# Mutational analysis of a minibinder against the Rho RNA-binding domain

The target is the RNA-binding domain of transcription termination factor Rho 1 from Ehrlichia chaffeensis.

Target sequence: AAIGGGVVEILSDGFGFLRSPEANYAASGDDVYISAGQIKKFNLRTGDIVSGEIRAPSEKERYFTLVKAHSINFTD

Starting binder, the first reference: SEKLQRQFLAGAIKVMYREYKRKGKIKGYEKNFENFAEKALERAKEVSTLKELKKDIKELLKELKKKVGKEKVKEFEKETLKKMN

Structure prediction before any mutation:
């Protein structure tokens, strides 16, 4: 499975993205999408550092998507 | 990698700064917090270990509190320290 990571930024609609150093933490098409459900499930907050399993976008999607968090703020 | 971990820690500070600014939590002190975040990003590129970066961030937090006051920094500091344990 593919592994990704970054810094969580939660948007006003309740979903978020993993921001990366490569984009200097600005919004980028390469960011990993985090559903509102995943945010609630893992109690994620803006500024959390996350790594975990990601999946590639399907035909209709623009972003990789976080499937499962393995580490939050360097804690498994 | 440890280099990436240093980048993420400093990046977390930048992303938190952006949210606090957007939500008005640091109104009147945005420049002080911005300088703190930028210094953390600079140190992340300069030091060779995560331990060194954590030490530098704690020192930078001390200086921020001196400039802005402990109560204004309290929530931001708490969240920052959670990322370093």

All structures and effects on binding described here come from computational prediction, and none from measurement.

## Variant 1: K14A

Replacing Lys14 in the binder's first helix with alanine lowers predicted affinity. The lysine lies against target Tyr25, whereas alanine makes no lasting contact, probably because a methyl group cannot reach that loop. Binder Ala12 also loses touch with target Val7 and Ile49, and new contacts elsewhere do not compensate. Lys14 is retained.

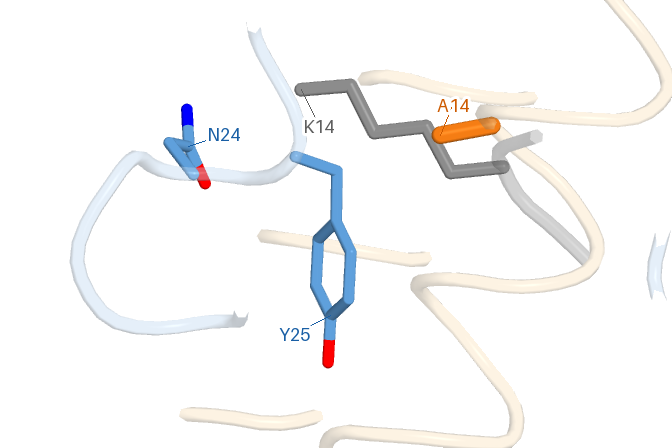
K14A beside target Asn24 and Tyr25, with the old side chain in gray, the new one in orange and target residues in blue. The close-ups each come from a single predicted structure, whose polar contacts are dashed; some don't hold up in repeat predictions, and the text doesn't count them.

## Variant 2: Q7M

Computed binding goes down with Q7M, also in helix 1. Methionine preserves the backbone hydrogen bond to target Tyr25 but gives up glutamine's contact with target Pro21. Greater hydrophobicity seems of little use when the side chain no longer meets the target, and Gln7 stays.

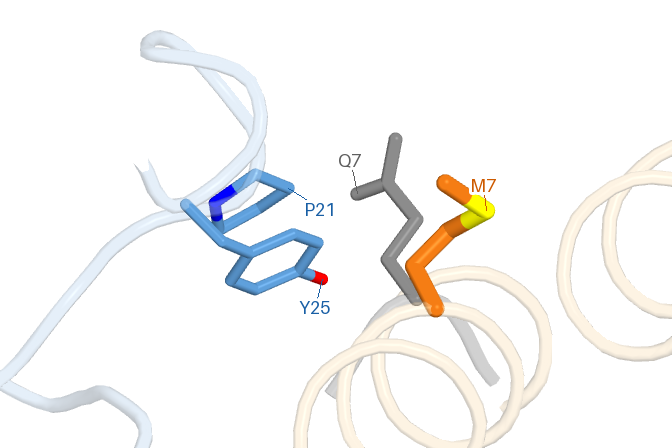
Q7M with target Pro21 and Tyr25.

## Variant 3: K83R

K83R, in helix 4, is predicted to be advantageous and becomes the reference. Lysine touches target Gly47 and forms a salt bridge with Asp48. Arginine keeps both interactions, adds hydrogen bonds to the target backbone at Thr46 and Gly47, and rests against Asp48, Ile49 and Asn73. Its flat guanidinium group can donate hydrogen bonds in several directions, which plausibly outweighs its proximity to the like charge of target Arg45.

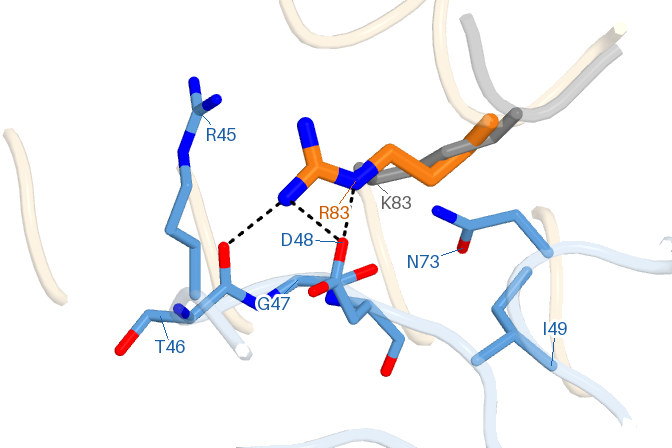
K83R among target Arg45, Thr46, Gly47, Asp48, Ile49 and Asn73.

## Variant 4: Q5L

The helix 1 mutation Q5L is inferior by the score and is discarded. Both glutamine and leucine contact target Phe74, while binder Phe8 loses its contact with target Gly5. An aromatic neighbor might seem to invite leucine, but the contacts at position 5 show no advantage and leave the decline unexplained.

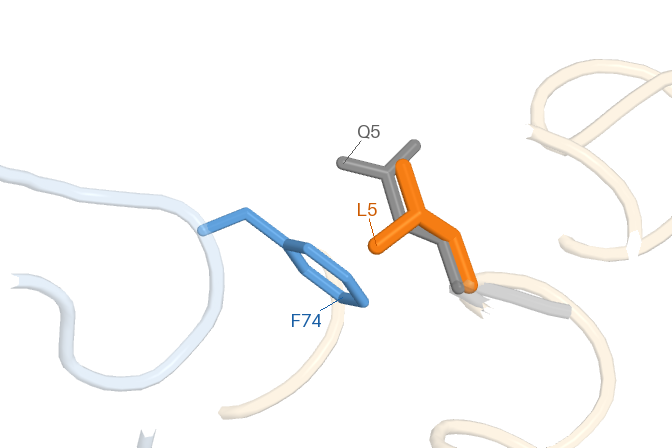
Q5L next to target Phe74.

## Variant 5: K3E

Reversing a charge in helix 1 with K3E is predicted to be tolerated, leaving computed binding about the same. Neither side chain engages the target consistently, which probably explains the indifference. The reference is unchanged.

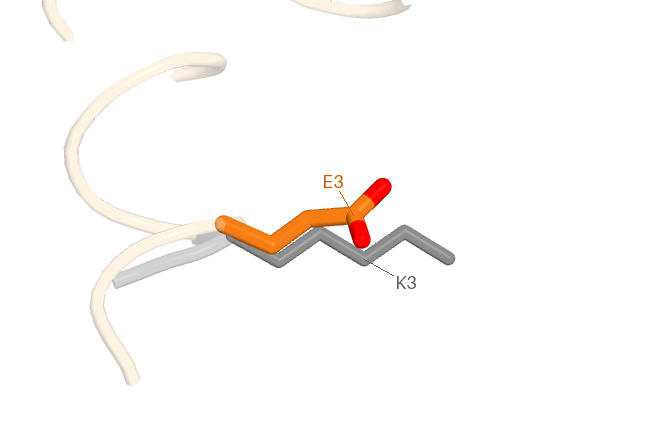
K3E, with no target residue near enough to be drawn.

## Variant 6: K14Q

Predicted affinity is far lower with K14Q, which is not kept. In the reference, binder Lys14 both lies along target Tyr25 and donates a hydrogen bond to the backbone of target Asn24. Glutamine merely grazes the tyrosine and lacks that bond. Polarity alone appears to be no substitute for lysine's reach and charged tip.

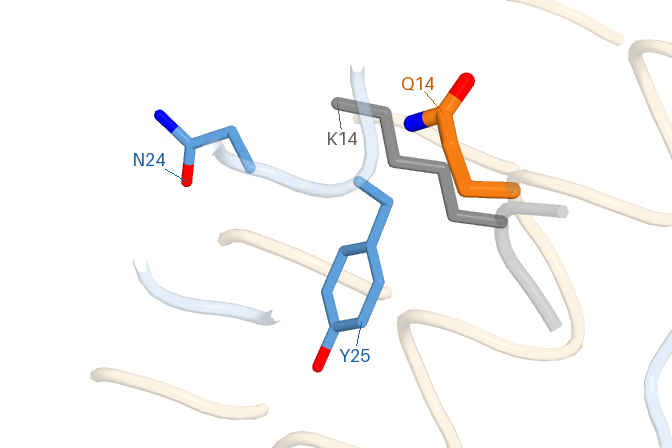
K14Q with target Asn24 and Tyr25.

## Variant 7: R83M

R83M is predicted to be severely damaging, so the binder keeps Arg83. Of arginine's interactions, methionine retains only the contact with target Gly47. Although long and flexible, its side chain can neither form a salt bridge with target Asp48 nor donate hydrogen bonds to the adjacent backbone, a likely cause of the loss.

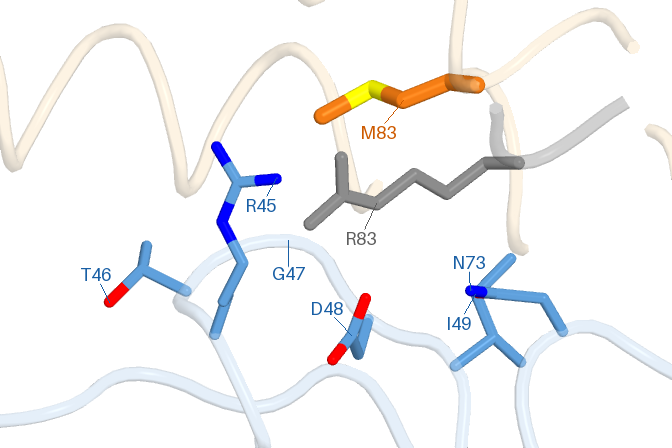
R83M beside the target segment from Arg45 to Ile49, and Asn73.

## Variant 8: F8R

Computed binding is essentially unchanged by F8R in helix 1. Phenylalanine covers target Gly5, Gly6, Val7, Pro21 and Ile49, and arginine still reaches the glycines and Ile49. Glycines leave the strand backbone exposed, and arginine's aliphatic stem and planar end may cover it much as a ring does. With no gain, the reference keeps Phe8.

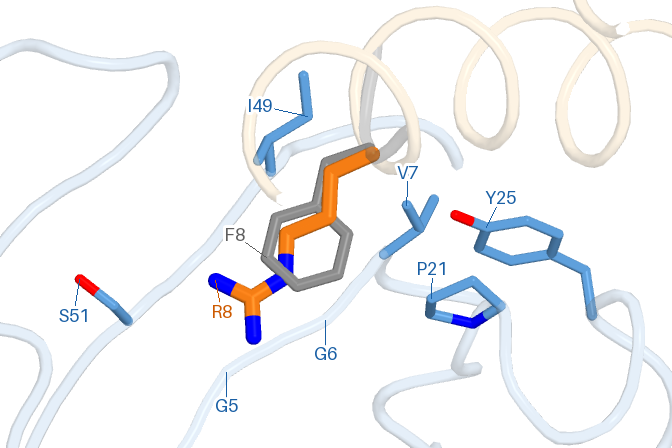
F8R with target residues including Gly5, Gly6, Val7, Pro21 and Ile49.

## Variant 9: G11M

Introducing a side chain into helix 1 with G11M sends computed binding sharply down. Glycine only brushes target Val7 and Tyr25, while methionine contacts both, along with Pro21 and Asn24. However, binder Gln7 loses its backbone hydrogen bond to target Tyr25, and binder Phe8 and Ala12 part from target Gly5 and Gly47, respectively. The added bulk probably shifts the helix out of its seat. Gly11 remains.

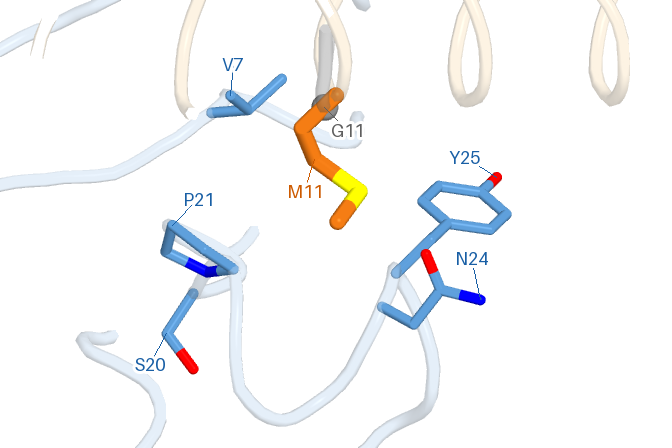
G11M among target Val7, Ser20, Pro21, Asn24 and Tyr25.

## Variant 10: R83L

By the score, R83L is greatly inferior to the reference, and it is dropped. Leucine scarcely reaches target Gly47, Asp48 and Asn73, and arginine's salt bridge and hydrogen bonds disappear. Together with R83M, this suggests that the site rewards a positively charged hydrogen bond donor over nonpolar bulk.

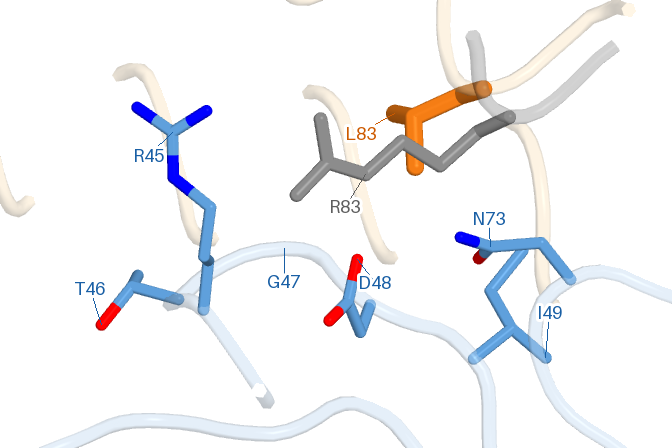
R83L with target Arg45 through Ile49, and Asn73.

## Variant 11: L41V

Shortening a helix 2 side chain with L41V gives lower predicted affinity, and leucine is retained. Both residues are marginal to the interface, with leucine skimming target Tyr25 and valine target Asn24. The effect may be indirect, since binder Arg83 no longer fits closely against target Asp48 and Ile49, and binder Phe8 leaves target Gly5.

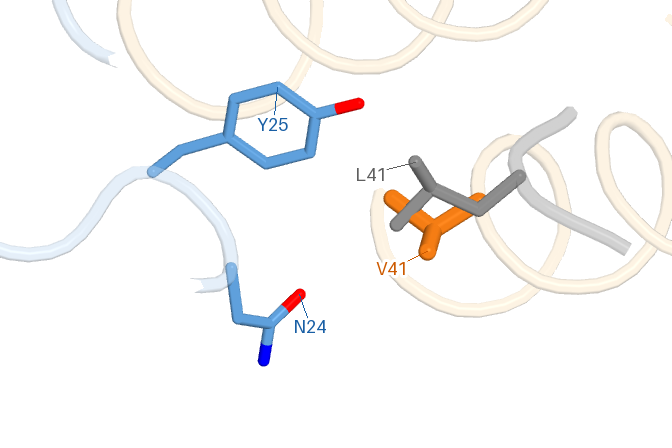
L41V near target Asn24 and Tyr25.

## Variant 12: L9R

L9R, in helix 1, is about equal to the reference by the score and is not adopted. Arginine maintains leucine's contact with target Ile49 and extends to Phe74. That addition may be offset by losses elsewhere, including the contact between binder Gln7 and target Pro21.

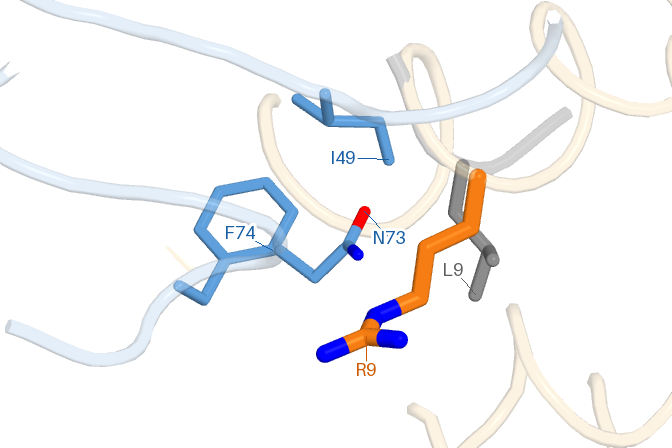
L9R alongside target Ile49, Asn73 and Phe74.

## Variant 13: Q5F

Q5F is predicted to be damaging, and Gln5 again stays. Phenylalanine meets target Phe74 as glutamine does, but binder Gln7, Phe8 and Ala12 lose contact with target Pro21, Gly5 and Ile49, respectively. Both hydrophobic replacements at this position may disturb how helix 1 sits without gaining a new partner of their own.

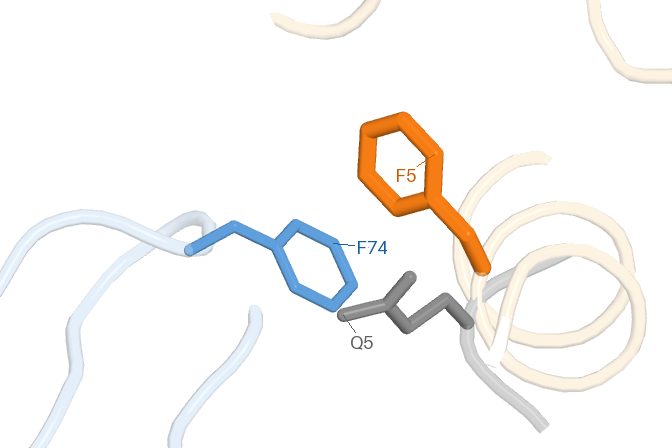
Q5F beside target Phe74.

## Variant 14: F36M

Predicted affinity is slightly higher with F36M in helix 2, and this mutation joins K83R in the reference. Neither phenylalanine nor methionine has a persistent contact with the target, so the interface does not explain the gain. A small adjustment within the binder's own fold is possible.

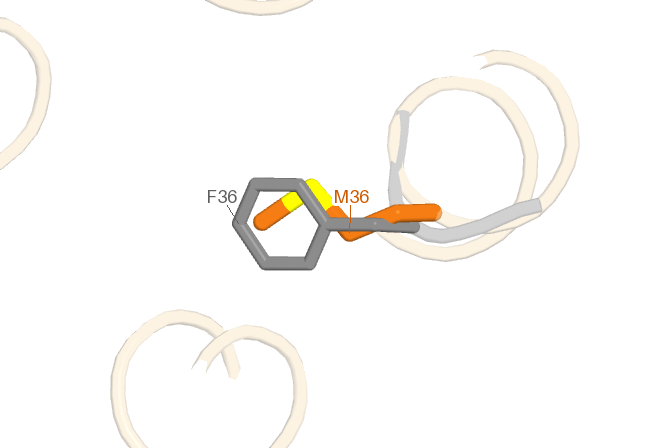
F36M, with no target residue close enough to appear.

## Variant 15: E79Y

With E79Y in helix 4, computed binding goes up slightly, and the mutation is carried forward. Glutamate's salt bridge with target Arg45 gives way to tyrosine lying against the same residue, while binder Met16 loses contact with target Gly47. An aromatic ring can associate favorably with arginine, which may more than repay the lost charge pair.

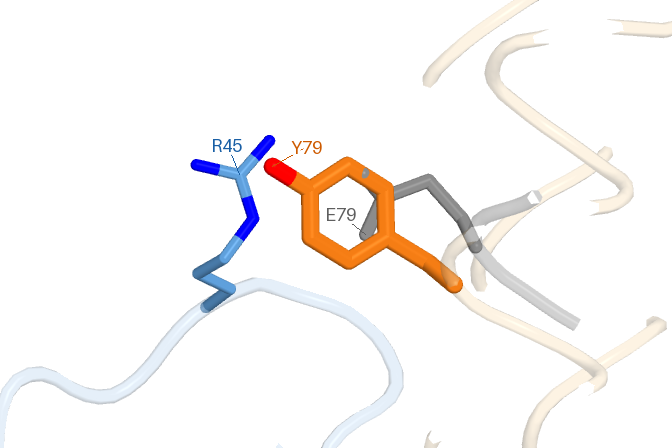
E79Y with target Arg45.

## Variant 16: K14S

K14S lowers predicted affinity, leaving the reference as it is. Serine holds no stable contact with the target, forfeiting lysine's hydrogen bond to the target backbone at Asn24 and its contact with Tyr25. Like alanine and glutamine, it is shorter than lysine and uncharged, and seems unable to hold this loop.

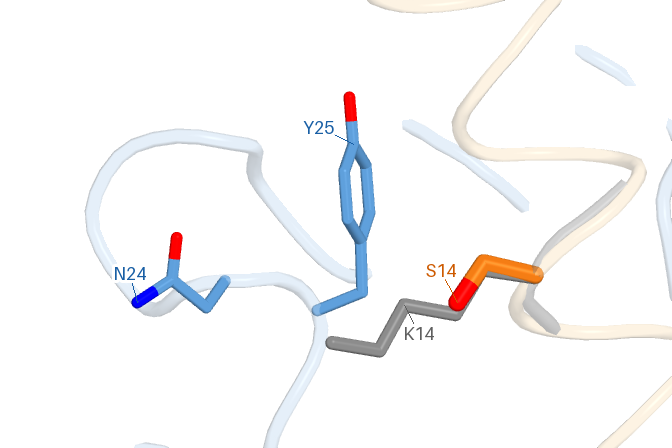
K14S near target Asn24 and Tyr25.

## The resulting design and the target's preferences

The best design combines K83R, F36M and E79Y. Its predicted affinity is far higher than that of the starting binder, and its interface is modelled with confidence.

Final sequence: SEKLQRQFLAGAIKVMYREYKRKGKIKGYEKNFENMAEKALERAKEVSTLKELKKDIKELLKELKKKVGKEKVKEFEKYTLKRMN

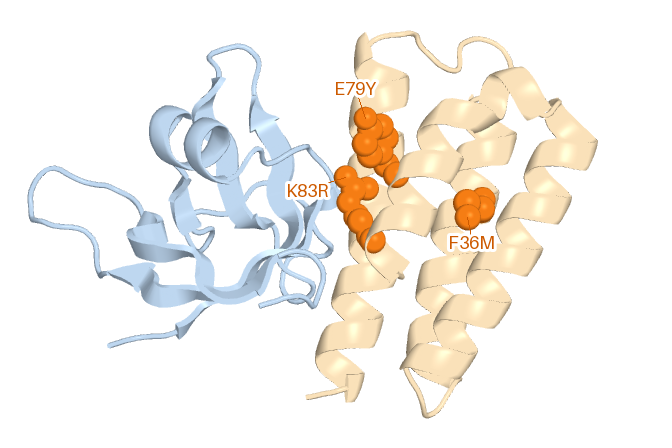
The whole final complex, with the target in pale blue, the binder in pale orange and the side chains from F36M, E79Y and K83R as orange spheres.

The predictions favor a binder that lays helix 1 across the target's strands and the loop around Tyr25, while helix 4 engages target Arg45 through Asp48. Arginine is the best residue tried at binder position 83, where it combines a salt bridge to target Asp48 with hydrogen bonds to the neighboring backbone. Lysine is preferred at position 14, reaching target Asn24 and Tyr25. Tyrosine at 79, against target Arg45, and methionine at 36, outside the interface, bring smaller predicted gains.

Elsewhere in the binder, the predictions favor glycine at 11, glutamine at 5 and 7, and leucine at 41 over the alternatives tried. Positions 8 and 9 accept either their hydrophobic residues or arginine against target Ile49, and position 3 accepts either charge. Binder Ala12 and Val15 supply close nonpolar contacts, Arg18 forms a salt bridge with target Glu9, and binder Glu19 hydrogen bonds to target Thr46, although these positions remain untested.

The changes to avoid, according to the predictions, are nonpolar replacements for binder Arg83, shorter neutral side chains at 14, added bulk at 11, and hydrophobic substitutions for the glutamines at 5 and 7.